Client: Which part of the target does my nanobody cover? The target is an alkaline proteinase inhibitor/outer membrane lipoprotein Omp19 domain-containing protein from Sphingomonadaceae.

Target sequence: MMRVRYVAGILLALAATPAAARPASEIERYYLGRYVVKTEDSARTVCRAEIAWADDVGGEFVATGCGAVPAIAESARWFFDEDKGEVRFEDPLHKSRFRLRETDAGFIAILPDESRYWFENAPKPASKPARRARRRS

Starting nanobody: QVKLQESGGGLVQPGESLTLSCAVSVRISSIAVLGWYRQAPGKQREMVASIITPRFSKYLDSVKGRFTVSRDNTKNTVKLQMNSLKPEDTAIYYCNAKGREGDDVVQYWGQGTQVTVSS

Structure prediction before any mutation:
Amino acid sequence: MMRVRYVAGILLALAATPAAARPASEIERYYLGRYVVKTEDSARTVCRAEIAWADDVGGEFVATGCGAVPAIAESARWFFDEDKGEVRFEDPLHKSRFRLRETDAGFIAILPDESRYWFENAPKPASKPARRARRRS
Amino acid sequence: QVKLQESGGGLVQPGESLTLSCAVSVRISSIAVLGWYRQAPGKQREMVASIITPRFSKYLDSVKGRFTVSRDNTKNTVKLQMNSLKPEDTAIYYCNAKGREGDDVVQYWGQGTQVTVSS
């Protein structure tokens, strides 16, 4: 004779209101792009990342080959924190993973353990041979 | 194309104040980062003050509390209030604007305005 008791608890899920569709703002556009992720001190390439925007979703983040840096690899969303003047990155469960700041030397990622990585704009794909490479300003 | 024109530089004595102004050819609400750089003779250009859209400002440590960057979206200008000026503040001051155009981060510079603090 087996007796199983379940206590049914009422779980109130906090429903996040979906963001209204909108284009990226000026500061959000400033951070968009493809990046090579490099160690701060030796400028050694670690992996690649993309900071993107979808009007109906908001900030999207894709890390490629970043397994050595879990905070970067596991991030999927971003937003600009106006109070701190920095980009904040989150995993799919909204856990904060790292921050990105503009500096005179470029964009620097800062992890919770204070390790730091450059986000350098990735080179454009090679153009056809008949055209000269355009210099970046 | 963004054009920047500085004004308000000059010769002053230590402890005096100056206000630099930068006229911008496009709406400054459409520019991600606006700021002021300076370059003294024989030195590298350095950031003095930066204002990140919409309201975050940062400063070089040596000017904190003395300098204030601000913008007026209505007059389309960026200002640098410089108080308690020291001889070490002598430099050419440049207005700077940063944004993104396509895949590139783009910077625009003014021609500069001379600030000289004499003894």
């Amino acid at each position: 004779m087996m007796r199983v008791r379940y206590v049914a608890g009422i779980l109130l899920a906090l429903a996040a209101t979906p963001a209204a569709a909108r284009p990226a703002s000026e500061i959000e556009r400033y951070y968009l792009g493809r990046y090579v992720v490099k160690t701060e001190d030796s400028a050694r390439t670690v992996c690649r990342a993309e900071i993107a925007w979808a009007d109906d979703v908001g900030g999207e983040f894709v890390a490629t080959g970043c397994g050595a840096v879990p905070a970067i690899a596991e991030s999927a969303r971003w937003f600009f924190d106006e109070d701190k003047g920095e980009v904040r990155f989150e995993d799919p469960l909204h856990k904060s993973r790292f921050r990105l700041r503009e500096t005179d030397a470029g964009f620097i990622a800062i992890l919770p353990d204070e390790s730091r990585y450059w986000f350098e704009n990735a080179p454009k794909p090679a153009s056809k041979p008949a055209r000269r490479a355009r210099r970046r300003s | 194309q963004v054009k920047l024109q500085e004004s308000g530089g000059g010769l002053v004595q230590p402890g005096e104040s100056l206000t630099l102004s930068c006229a911008v050819s496009v709406r400054i609400s459409s520019i991600a980062v606006l700021g002021w750089y300076r370059q003294a003779p024989g030195k590298q250009r350095e950031m003095v003050a930066s204002i990140i859209t919409p309201r975050f400002s940062k400063y070089l440590d040596s000017v904190k509390g003395r300098f204030t960057v601000s913008r007026d979206n209505t007059k389309n200008t960026v200002k640098l209030q410089m108080n308690s000026l020291k001889p070490e503040d002598t430099a050419i001051y440049y207005c700077n604007a940063k944004g993104r155009e396509g895949d590139d981060v783009v910077q625009y510079w003014g021609q500069g305005t001379q600030v000289t603090v004499s003894s």

Consultant: It covers a helix carrying I27 and Y30, neighbouring strands, and loops bearing the acidic E82, D83 and D104. Numbering runs sequentially along each chain, without an antibody scheme. All structures here are computed, and every effect on binding reflects a model's assessment of the interface rather than a measurement.

Client: What does I31T/R55D do to the starting design?

Consultant: Predicted affinity is much lower, and the model finds no reliable pose. Binder I31 in CDR1 only grazes the target's E26, but R55 in CDR2 forms salt bridges with E82 and D83. Putting an acid beside those acids probably causes repulsion, though neither swap is tested alone.

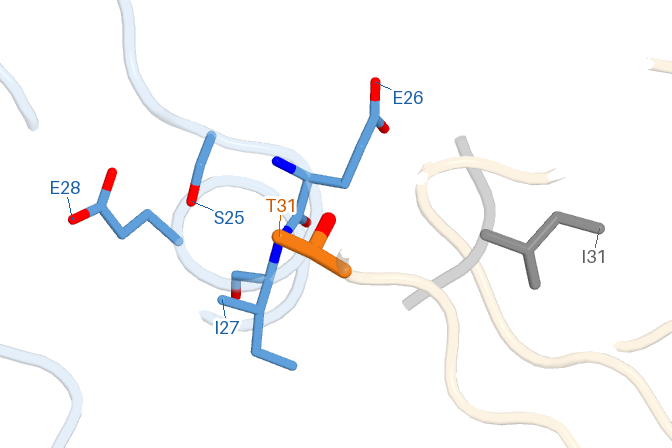
I31T on the earlier pose near target E26 and I27, with the old side chain gray, the new orange and the target blue. Each close-up shows one of several predicted models, with close polar atoms joined by dashes; some don't hold up in repeat predictions, and the text doesn't count them.

Client: And S30P/R100L?

Consultant: The pair is predicted to impair binding severely, leaving no dependable pose. Binder S30 hardly meets the target, whereas R100 in CDR3 hydrogen-bonds to the backbone of target R29, Y30 and L32, and to Y35. Leucine's side chain cannot make those bonds, a plausible cause.

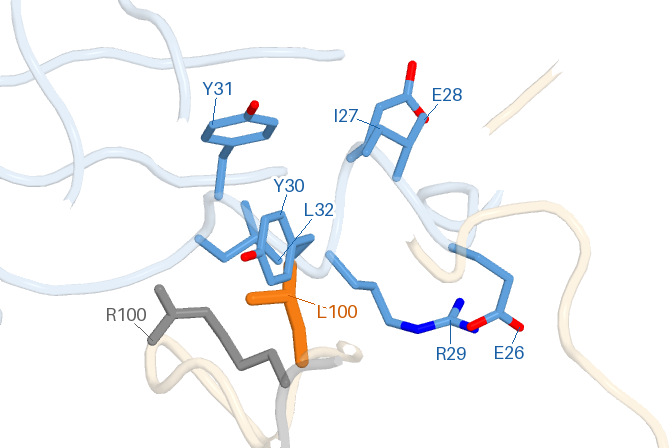
R100L, overlaid on the earlier pose, beside target R29, Y30 and L32.

Client: How about S29Y/G99F?

Consultant: By the model, it is far less likely to bind, with no settled placement. Binder S29 and G99 only brush target E26 and Y30, respectively, so lost contacts explain little. Two large rings may crowd the loops.

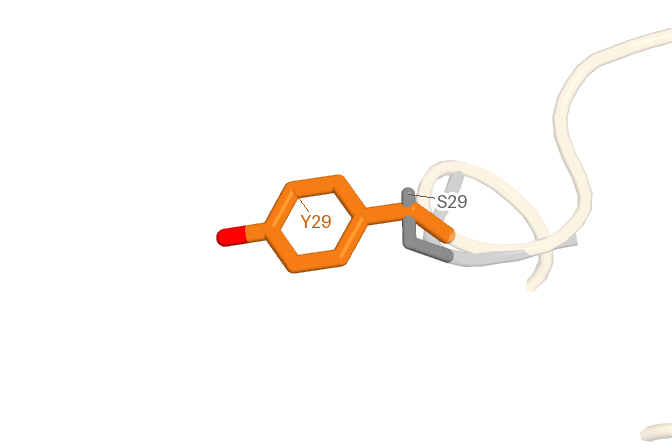
S29Y on the earlier pose, with no target residue close enough to draw.

Client: What happens with A32P/R55H?

Consultant: Predicted affinity increases greatly, making this the best design so far. In CDR1, proline keeps alanine's contact with target Y30 but loses I27. H55 trades arginine's salt bridges for a hydrogen bond to target D83, while binder V33 gains contact with E102. Proline might stiffen the loop, but the contacts don't clearly explain the gain, and both swaps carry forward together.

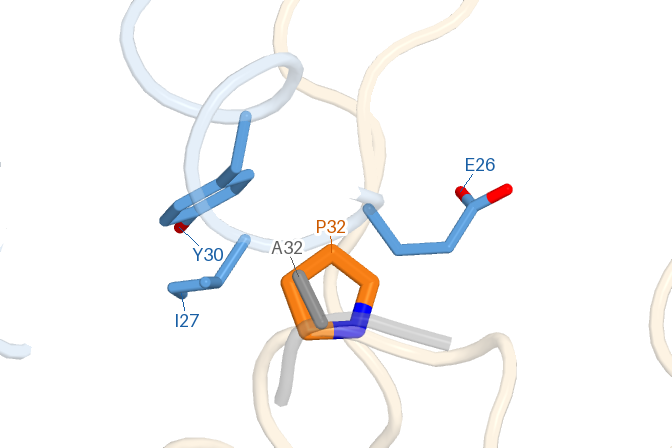
A32P beside target E26, I27 and Y30.

Client: Building on that, what of S30R/D103Y?

Consultant: Predicted affinity drops sharply. Binder S30 now rests against target E26, which arginine scarcely reaches. In CDR3, D103 lies against target K124, while tyrosine meets G33 instead. Removing an acid near that lysine may contribute.

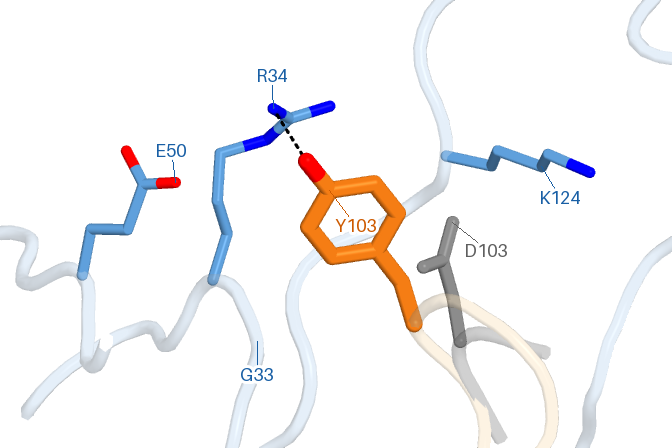
D103Y among target G33, R34, E50 and K124.

Client: What about P54N/K58R in CDR2?

Consultant: That variant is less likely to bind, by the model. Binder P54 sits against target E82, but asparagine makes no lasting contact. K58 has a salt bridge and a backbone hydrogen bond with target E102, and arginine keeps neither. Preserving the charge does not preserve the fit.

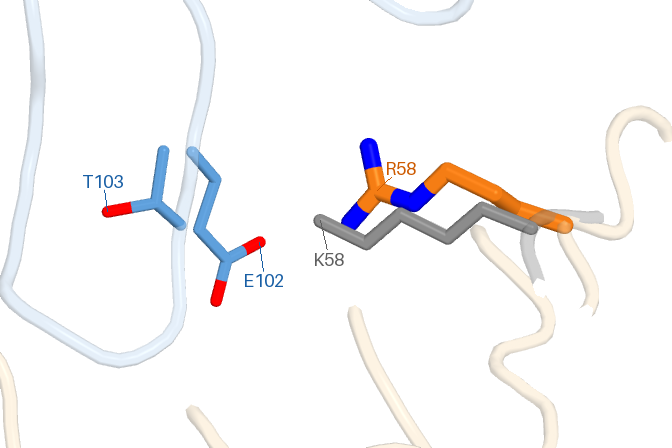
K58R near target E102 and T103.

Client: Suppose the binder gets V33M/D104M?

Consultant: Predicted affinity is far lower. M33 retains valine's contacts with target Y30 and E102 and adds Y31. M104 leans on target P123, where the aspartate merely skims N121. However, binder K58 loses its salt bridge to E102, which may outweigh the extra packing.

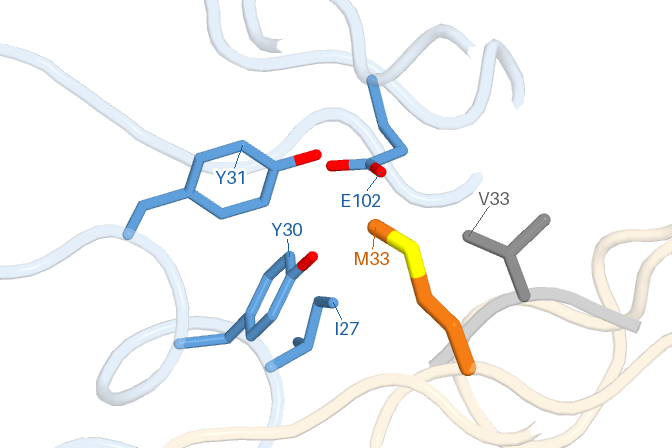
V33M beside target Y30, Y31 and E102.

Client: And R100W/V105F?

Consultant: These swaps are predicted to impair binding greatly, and no convincing pose emerges. Binder R100 here bonds to the backbone of target Y30 and L32, plus Y35 and N121, while V105 nestles against Y30 and F107. Tryptophan cannot reproduce that network, and phenylalanine may be too bulky.

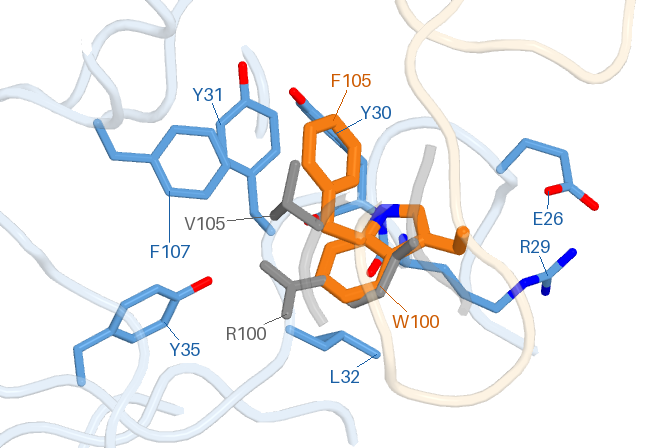
R100W/V105F, overlaid on the earlier pose, near target Y30, L32, Y35 and F107.

Client: What does R100H do alone?

Consultant: Predicted affinity decreases steeply. The nanobody adopts a different pose, with histidine touching target K84 and bonding to its backbone. This single swap suggests that arginine's reach and multiple hydrogen-bond donors anchor the binder at the end of the helix.

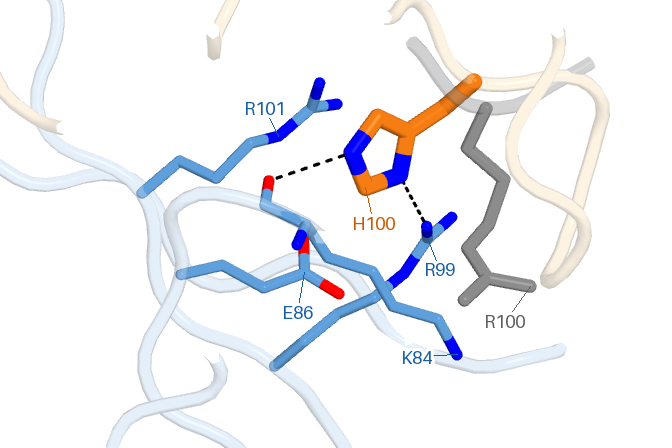
R100H, with the old binder laid onto the new pose, near target K84, E86, R99 and R101.

Client: And F56D?

Consultant: The model makes it much less likely to bind and cannot place it reliably. In CDR2, F56 lies across target D83, K84 and G85. Aspartate removes that broad ring and brings negative charge to an acidic loop, and either could hurt.

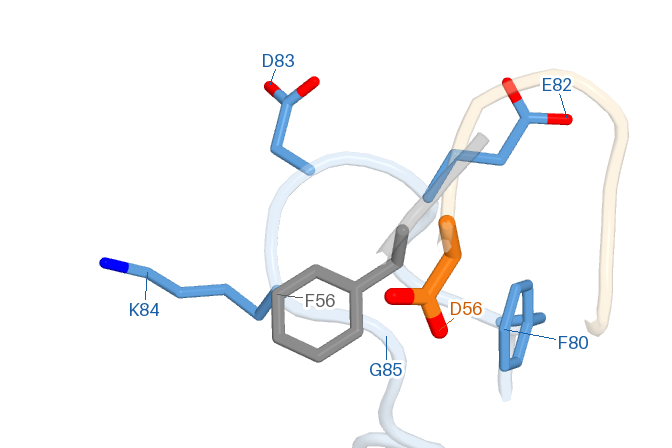
F56D beside the target stretch from F80 to G85.

Client: How does P54Q/R100K fare?

Consultant: Predicted affinity is lower. Glutamine, like asparagine, gives up proline's contact with target E82. Lysine keeps the bonds to the backbone of target Y30 and L32 but loses Y35 and N121. It looks like a partial substitute for arginine, though either swap could account for the decline.

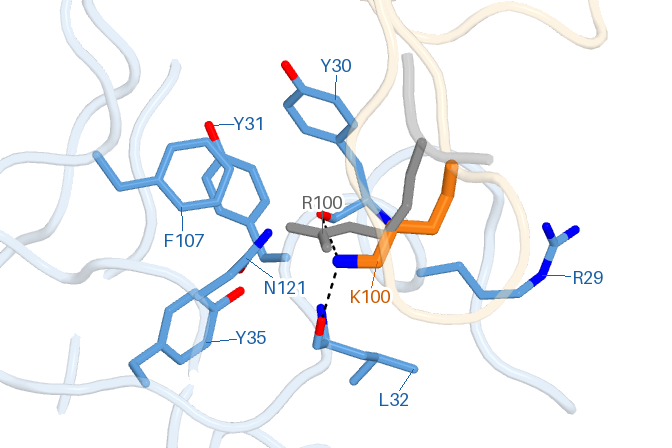
R100K near target Y30, L32, Y35 and N121.

Client: What about R100I/D103H?

Consultant: Predicted affinity falls a long way, with no trustworthy pose. Isoleucine offers no side-chain donors for the target's backbone, and histidine removes the acid beside target K124. Given R100H, losing arginine may be enough.

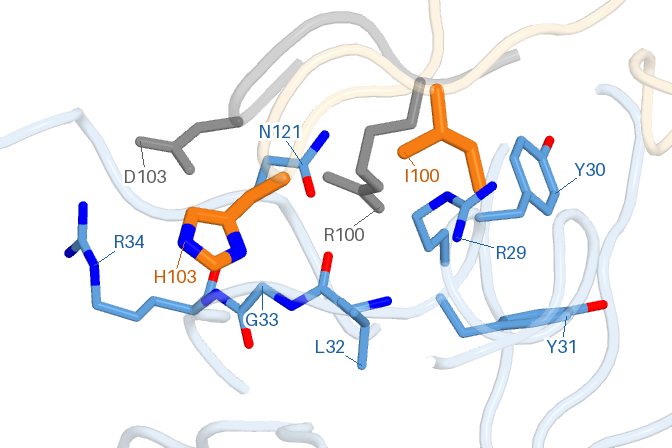
R100I/D103H, overlaid on the earlier pose, near target Y30, L32, R34 and N121.

Client: And I52L?

Consultant: This swap is predicted to improve binding, and it joins the best design so far. In CDR2, leucine keeps isoleucine's contact with target F80 and adds G85. Binder P32 and T53 also gain contact with I27, although V33 loses E102. Moving the side chain's branch outward may let the loops settle closer.

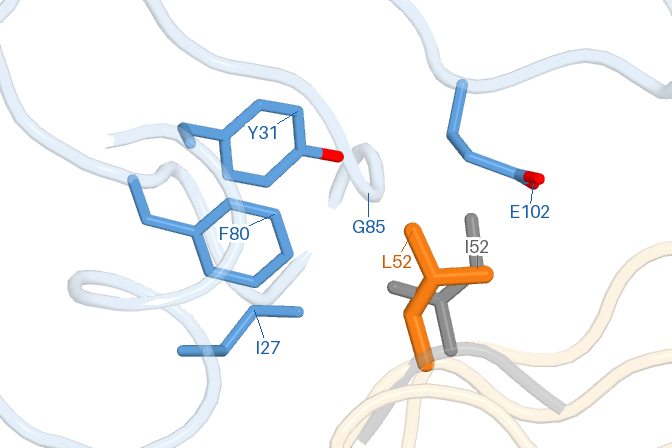
I52L among target I27, F80 and G85.

Client: From there, what does K98W/R100I do?

Consultant: It is far less likely to bind, by the model, and the pose changes. In CDR3, K98 lies against target Y30 and pairs with E102, whereas tryptophan ends up on D83. I100 only grazes the target's R99 and R101. Removing both positive side chains presumably releases CDR3 from its site.

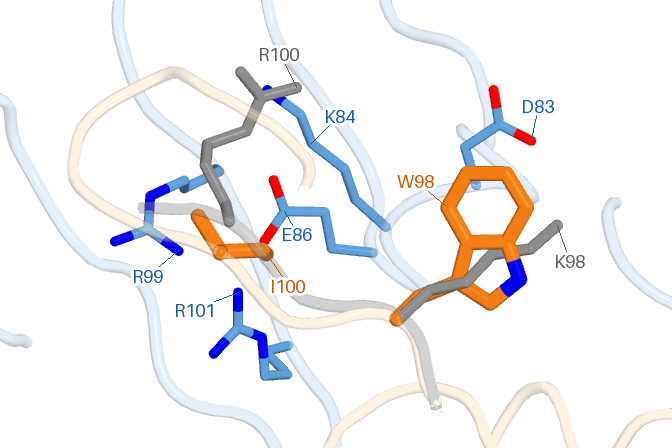
K98W/R100I, with the old binder laid onto the new pose, near target D83, K84, R99 and R101.

Client: And T53G/V105I?

Consultant: Predicted affinity is higher, so this becomes the best design so far. Glycine largely gives up threonine's contact with target I27, while isoleucine keeps valine's partners, Y30 and F107, perhaps filling the space better. Binder K98 gains a salt bridge to target D104, and P32 reaches E26, though L52 loses F80 and G85. Neither swap can be credited alone.

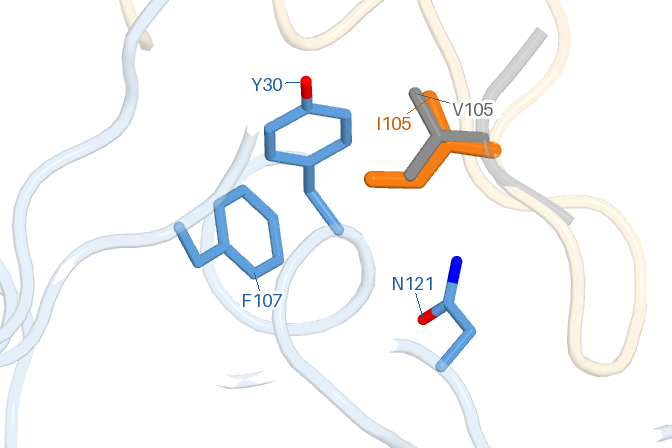
V105I beside target Y30, F107 and N121.

Client: What about S29I/I105K?

Consultant: Predicted affinity decreases drastically, and no firm pose is found. Binder S29 is only marginally in touch with target E26, but I105 sits against Y30 and F107. A charged lysine probably suits those aromatic rings poorly.

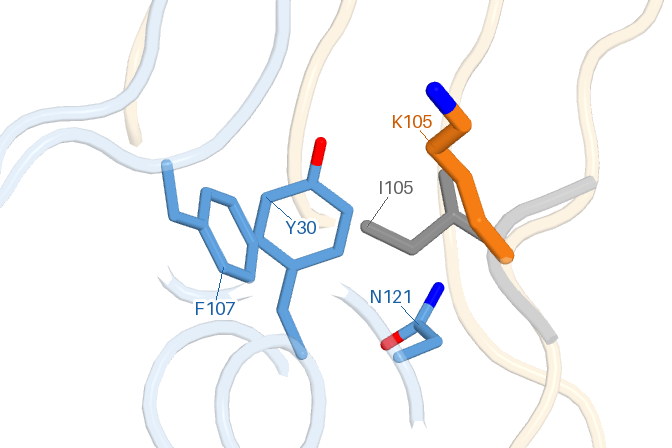
I105K, overlaid on the earlier pose, near target Y30, F107 and N121.

Client: Which design is best overall?

Consultant: The one carrying A32P/I52L/T53G/R55H/V105I. Its modelled interface is confident, and its predicted affinity is much higher than at the start.

Final nanobody: QVKLQESGGGLVQPGESLTLSCAVSVRISSIPVLGWYRQAPGKQREMVASILGPHFSKYLDSVKGRFTVSRDNTKNTVKLQMNSLKPEDTAIYYCNAKGREGDDIVQYWGQGTQVTVSS

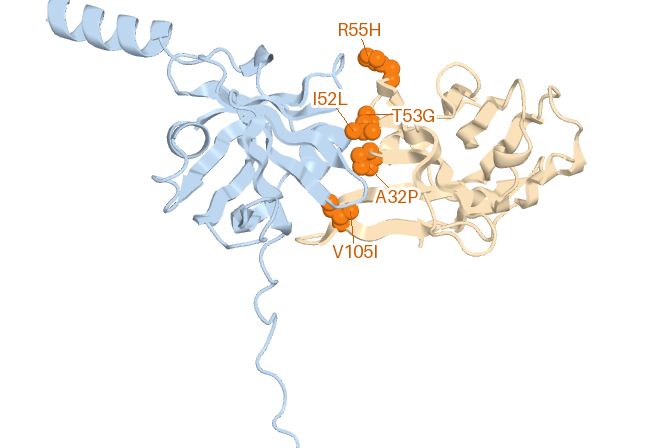
The final complex, target pale blue and binder pale orange, with side chains that differ from the start as orange spheres.

Client: So what does this target want from a binder?

Consultant: The predictions favor surrounding target Y30 with compact nonpolar side chains, here binder P32, V33 and I105, and keeping arginine at 100 to bond with the Y30 and L32 backbone, Y35 and N121. They favor lysines at binder 58 and 98 facing target E102, with K98 and framework Y37 also engaging target D104. Binder D103 supplies an acid for target R34.

Over the target's E82 to G85 stretch, the preferred arrangement is binder P54, H55 and an aromatic F56, with L52 and G53 nearby, although leucine's direct contacts do not persist.

The clearest things to avoid are replacing binder R100 and putting an acid at 56. On weaker evidence from paired swaps, the predictions also discourage an acid at 55, amides at 54, arginine at 58, a ring or charge at 105, and extra bulk at 29, 30, 33 or 99.